Interviewer: The target is RecU, a Holliday junction resolvase from Bacillales, with this sequence: MYKGRAIAFEAKSTENPTRFDLKNIAHHQLDYLEKAEKMGAICFFLIEFSKDKSVFAVPLSVIQSHIRMSHQPKGKKSIPRADFDIYGHLVDQTERAPVDYLIHR

The starting design is an 84-residue minibinder: QSLFNKGFNMSFIGEIKELPPDLSEKELREIINMLAELFRRLKELGRKPSKKEIRKTFKETAKEFSPEEGELFLELLKNFELPQ

Where do they meet?

Designer: Binder residues 12 to 16 form a strand that pairs with the target's strand around Ile7, Phe9 and Ala11. The binder's second helix lies across the target's Phe9, Phe44, Val91 and Val99. All structures and binding outcomes here are computed, not measured.

Interviewer: The first round combines Ile16Phe and Leu35Tyr. What happens?

Designer: Predicted affinity decreases sharply. The binder's Ile16 pairs with and packs against the target's Ile7, while its Leu35 rests on the target's Phe9. With both enlarged to aromatics, no reliable complex emerges. Crowding is plausible, though either change could be responsible.

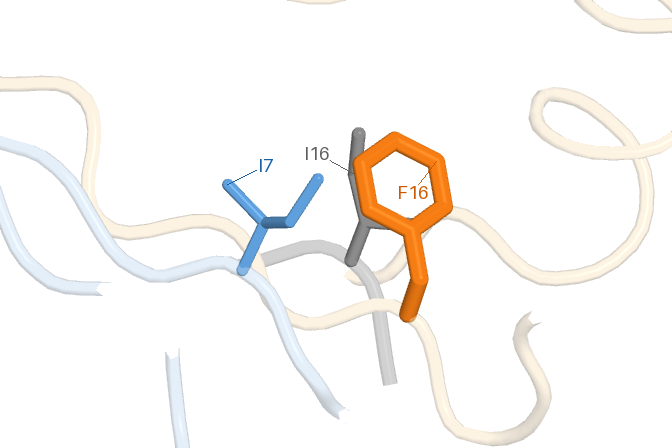
Ile16Phe beside the target's Ile7, with the old side chain gray, the new one orange and target residues blue. These views use one predicted model apiece and draw its polar contacts as dashes; a bond that most other predictions lack is treated as absent in the text.

Interviewer: What about Leu19Tyr, in the loop after the strand?

Designer: It is predicted to be harmful. Leucine makes a backbone hydrogen bond to the target's Arg5 and packs against its Arg5 and Ile7. Tyrosine holds no lasting contact and the binder shifts, suggesting that the ring fits poorly here.

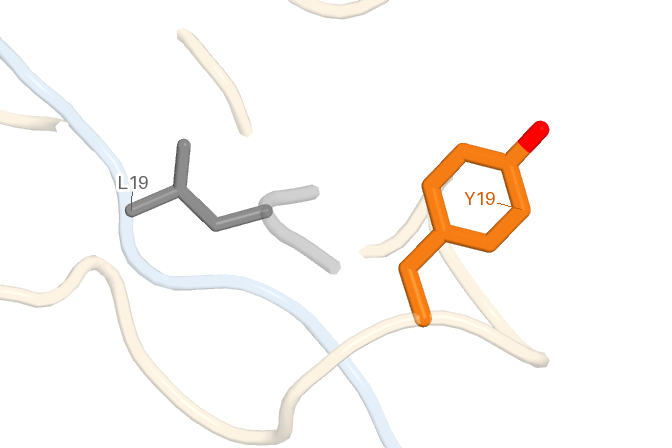
Leu19Tyr, with the old binder laid onto the new pose.

Interviewer: And Ile13Gln with Phe39His?

Designer: Predicted affinity increases. Isoleucine lies against the target's Glu10 and Tyr32. Glutamine keeps the Tyr32 contact and hydrogen-bonds to Glu10 and the backbone of the target's Gln29, so an amide seems suited to these polar neighbours. On the binder's helix, His39 retains phenylalanine's contacts with the target's Ala11 and Lys12, but not Ser13. The credit can't be divided, and both changes enter the current lead.

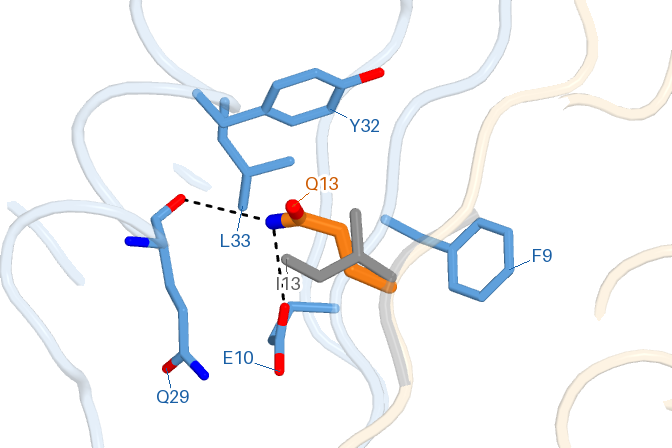
Ile13Gln among the target's Glu10, Gln29 and Tyr32.

Interviewer: How do Leu35Asp and Ala36Leu fare in the helix?

Designer: The pair is predicted to be very harmful, leaving no dependable pose. Aspartate puts a charge where leucine covers the target's Phe9. The binder's Ala36 only grazes the target's Leu46, Val55 and Val91, but there may be no room for leucine. Either could explain it.

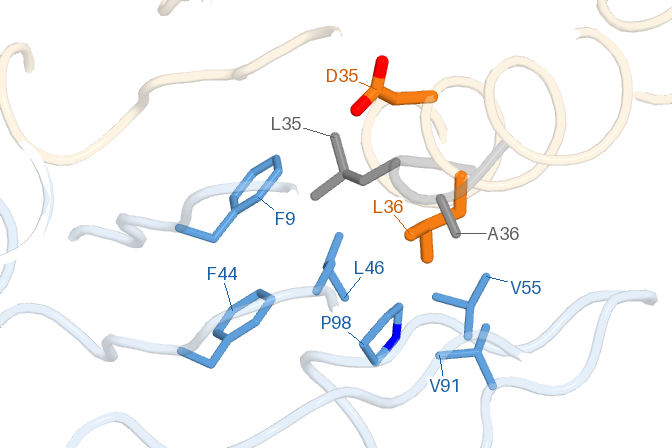
Leu35Asp and Ala36Leu near the target's Phe9, Leu46, Val55 and Val91.

Interviewer: What does Lys43Ala do?

Designer: It is predicted to be harmless, without a gain, so lysine stays. Alanine gives up a hydrogen bond to the target's Ser13 and a salt bridge to its Glu48. New hydrogen bonds from the binder's Met10 and Ser11 may compensate, or the bridge may be worth little.

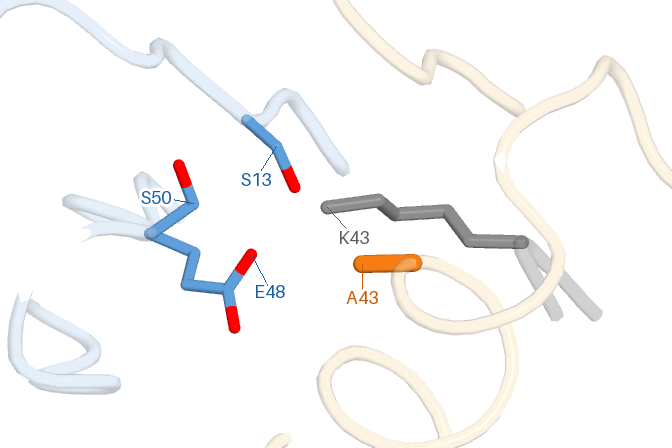
Lys43Ala beside the target's Ser13 and Glu48.

Interviewer: And reversing a charge on that helix, with Glu37Arg?

Designer: That is predicted to be helpful, and it joins the current lead. Neither side chain keeps steady contact with the target. The binder's Leu28 gains packing against the target's Ile7, but the contacts don't explain how the change helps.

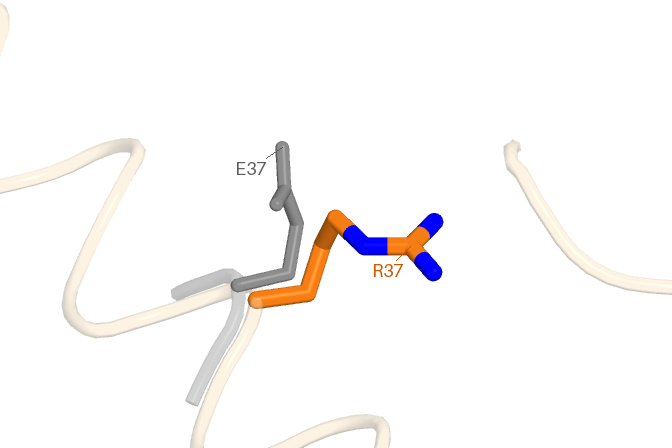
Glu37Arg, with no target residue close enough to be drawn.

Interviewer: Next come Leu28Glu and Lys43His.

Designer: Together they decrease predicted affinity. Leucine sits against the target's Tyr2, Ile7 and Val99, and glutamate loses all three. Histidine trades lysine's salt bridge to the target's Glu48 for a hydrogen bond. Since alanine is tolerated at binder position 43, the lost hydrophobic packing is the likelier cause.

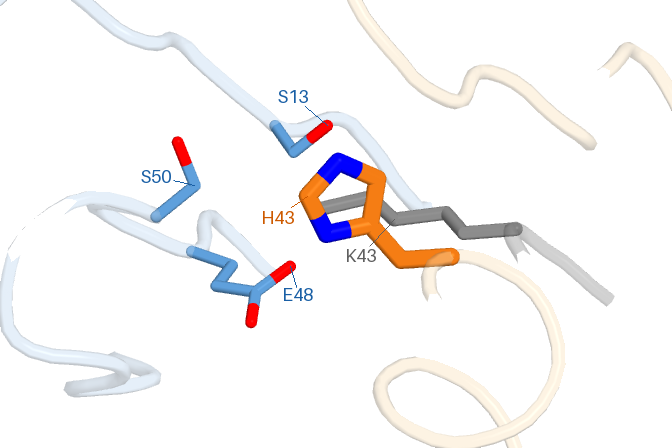
Lys43His near the target's Ser13 and Glu48.

Interviewer: What about Met10Phe, in the loop before the strand?

Designer: Predicted affinity is essentially unchanged, and methionine is kept. Both side chains merely brush the target's Ala11, Lys12 and Ser13, so the ring appears to find nothing more to hold.

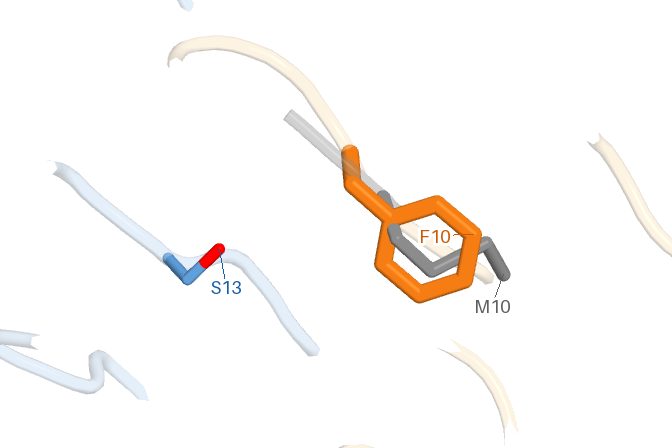
Met10Phe near the target's Ser13.

Interviewer: Suppose Gln13Arg is paired with Arg29Met?

Designer: The combination is predicted to be harmful. The binder's Arg13 forms a salt bridge with the target's Glu10, but lacks glutamine's hydrogen bond to the target's Gln29 backbone. The binder's Met29 leaves arginine's partners, the target's Ala97 backbone and Val99, for its His89. A new salt bridge does not guarantee a net gain.

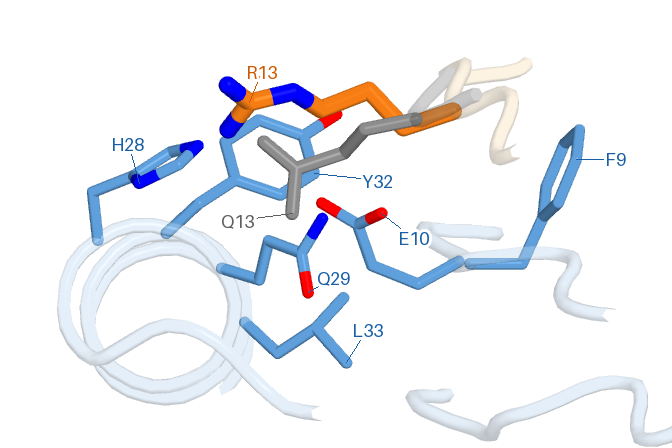
Gln13Arg among the target's Glu10, Gln29 and Tyr32.

Interviewer: What happens with Gly14Leu, in the middle of the strand?

Designer: Predicted affinity decreases greatly. Leucine keeps glycine's backbone bond to the target's Phe9 and adds packing against it, but the binder's Leu28 and Lys43 lose contacts. A side chain here may disturb how the helix sits.

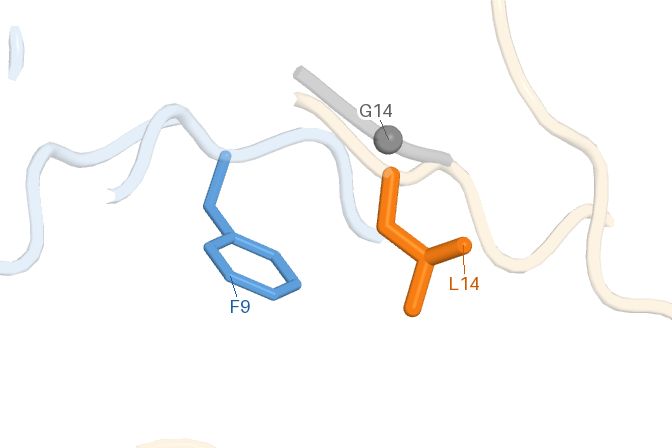
Gly14Leu beside the target's Phe9.

Interviewer: And Gly14Lys?

Designer: This is predicted to be severely harmful. Where glycine pairs with the target's Phe9, lysine yields no credible bound arrangement. Both a hydrophobic and a charged replacement fare badly, which points to a lack of space.

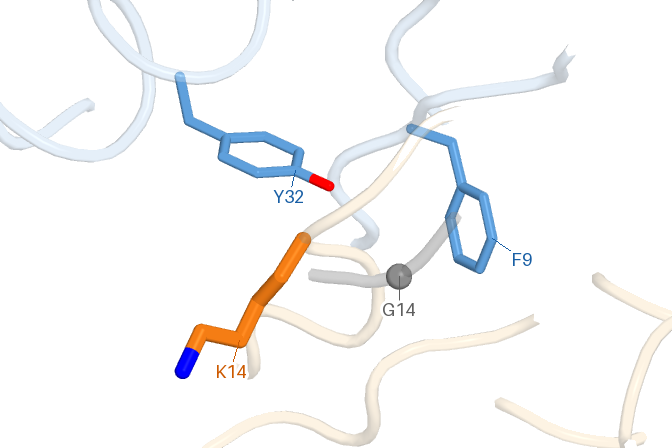
Gly14Lys near the target's Phe9 and Tyr32, with the variant laid onto the earlier design's pose.

Interviewer: What does Arg29His do?

Designer: It is predicted to be harmless, though no improvement, so arginine remains. Like methionine earlier, histidine leaves the target's Ala97 and Val99 for its His89. Arginine's contacts therefore seem replaceable, which hints that Gln13Arg was the costly half of that earlier pair.

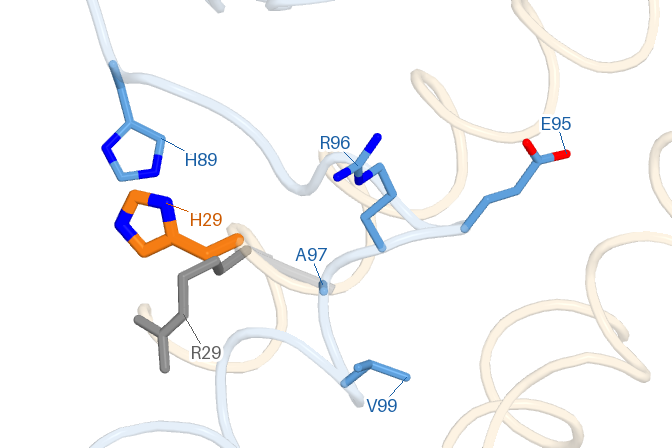
Arg29His near the target's His89, Ala97 and Val99.

Interviewer: How does Met10Ile compare with the current lead?

Designer: Here predicted affinity decreases. Isoleucine skims the target's Ala11 and Ser13 much as methionine does, but no longer reaches its Lys12. Such faint contacts explain little. Since phenylalanine is tolerated, the loop may dislike branching close to its backbone.

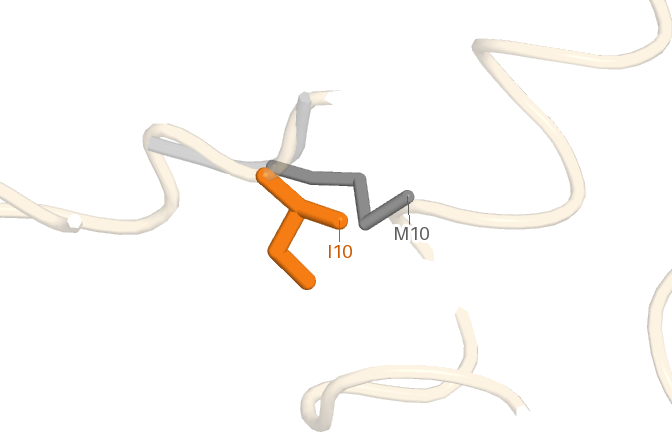
Met10Ile, with no target residue near enough to be drawn.

Interviewer: What about Gln13Ile together with Leu35Trp?

Designer: They are predicted to be very harmful, and the complex becomes uncertain. Isoleucine cannot make glutamine's hydrogen bonds to the target's Glu10 and Gln29, but the starting design docks with it. That casts more suspicion on tryptophan, which may be too large for leucine's place against the target's Phe9.

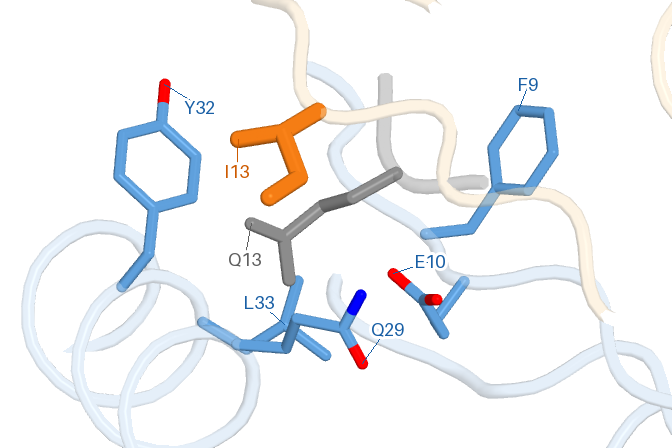
Gln13Ile near the target's Glu10, Gln29 and Tyr32.

Interviewer: And Lys17Glu with Leu35Ala?

Designer: Predicted affinity decreases steeply. Glutamate loses lysine's light touch on the target's Gly4, Arg5 and Ala6. Alanine still meets the target's Phe9, but the binder shifts and its Phe80 leaves that ring. Leucine may fill the space better than larger, smaller or charged residues, although it is never replaced on its own.

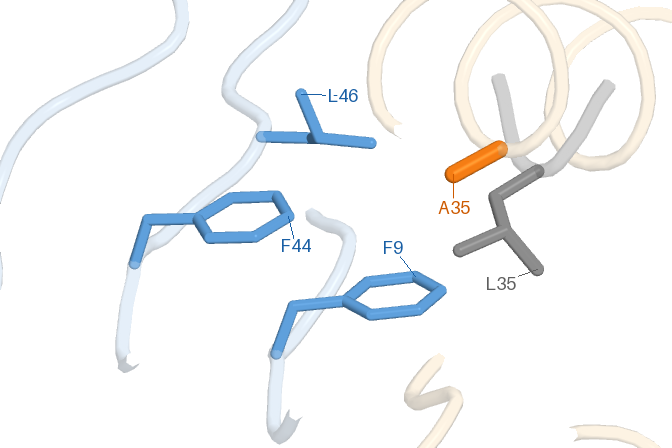
Leu35Ala near the target's Phe9, Phe44 and Leu46.

Interviewer: What follows from Asn9Tyr and Arg40Asn?

Designer: A large decrease in predicted affinity. In the current lead, the binder's Arg40 forms a salt bridge with the target's Glu48 and bonds to its Lys53 backbone. The shorter, neutral asparagine bonds to the target's Gln93 instead, and the pose moves. The binder's Tyr9 also loses asparagine's slight contact with the target's Ser13 and Glu15. Losing arginine is a plausible cause, but it isn't isolated.

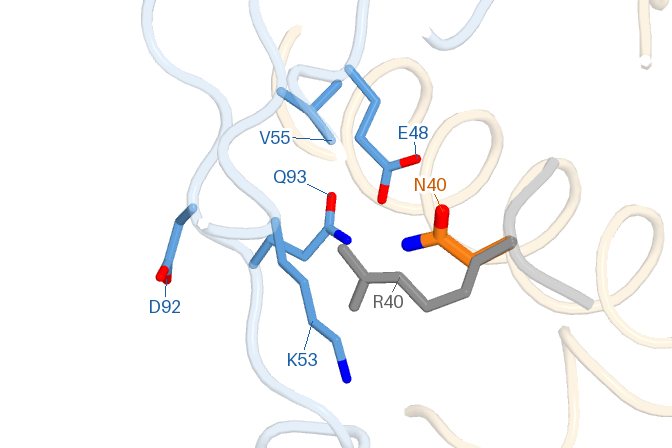
Arg40Asn among the target's Glu48, Lys53 and Gln93.

Interviewer: And Ile16Gln with Lys43Glu?

Designer: These are predicted to be strongly harmful, with no trustworthy pose. Glutamine puts a polar group where isoleucine pairs with the target's Ile7. Glutamate replaces lysine's attraction to the target's Glu48 with likely repulsion, which could cost more than simply removing the charge. Either or both may matter.

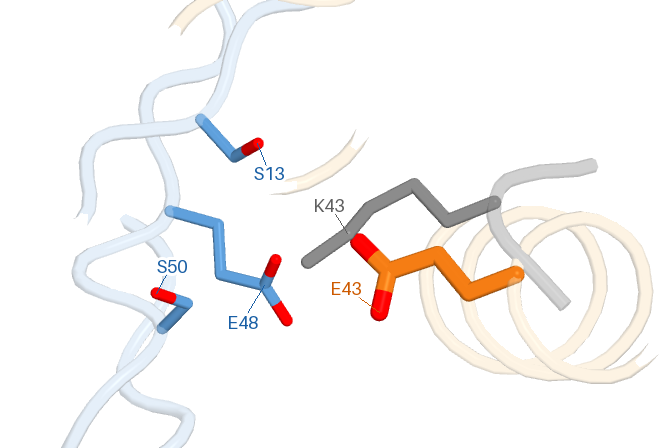
Lys43Glu near the target's Ser13 and Glu48, with the variant laid onto the earlier design's pose.

Interviewer: Which design comes out best overall?

Designer: The one carrying Ile13Gln, Phe39His and Glu37Arg. Its predicted affinity is far higher than the start's, and its interface is modelled with confidence. Its sequence is: QSLFNKGFNMSFQGEIKELPPDLSEKELREIINMLARLHRRLKELGRKPSKKEIRKTFKETAKEFSPEEGELFLELLKNFELPQ

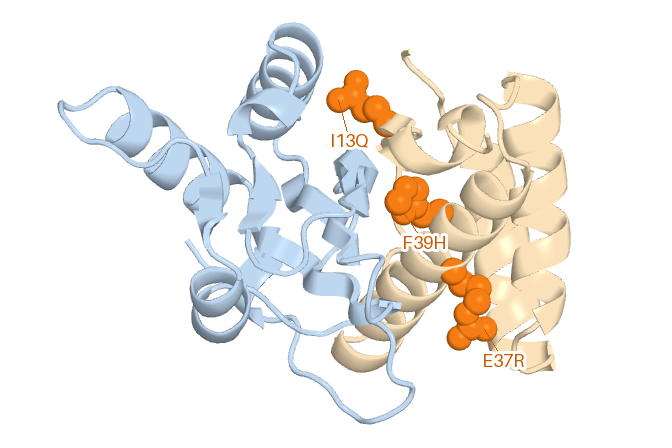
The final complex, with the target pale blue, the binder pale orange and side chains that differ from the start as orange spheres.

Interviewer: So what does this target want from a binder?

Designer: The predictions favor a strand whose Phe12, Gly14 and Ile16 pair with the target's Ala11, Phe9 and Ile7, extended by the binder's Leu19 against the target's Arg5. The clearest preferences from single changes are glycine at 14, leucine over tyrosine at 19, arginine over glutamate at 37, and methionine or phenylalanine over isoleucine at 10.

Paired changes give less certain support to moderately sized hydrophobic side chains at binder positions 16, 28 and 35, near the target's Ile7, Val99 and Phe9. They also favor the binder's Gln13 bonding to the target's Glu10 and Gln29, together with histidine at 39, and the binder's Arg40 facing the target's Glu48. Binder positions 29 and 43 allow some freedom.

The predictions argue against bulk at binder position 14 and, more tentatively, against large aromatics or polar groups at 16 and 35, a charge at 28, and negative charge beside the target's Glu48.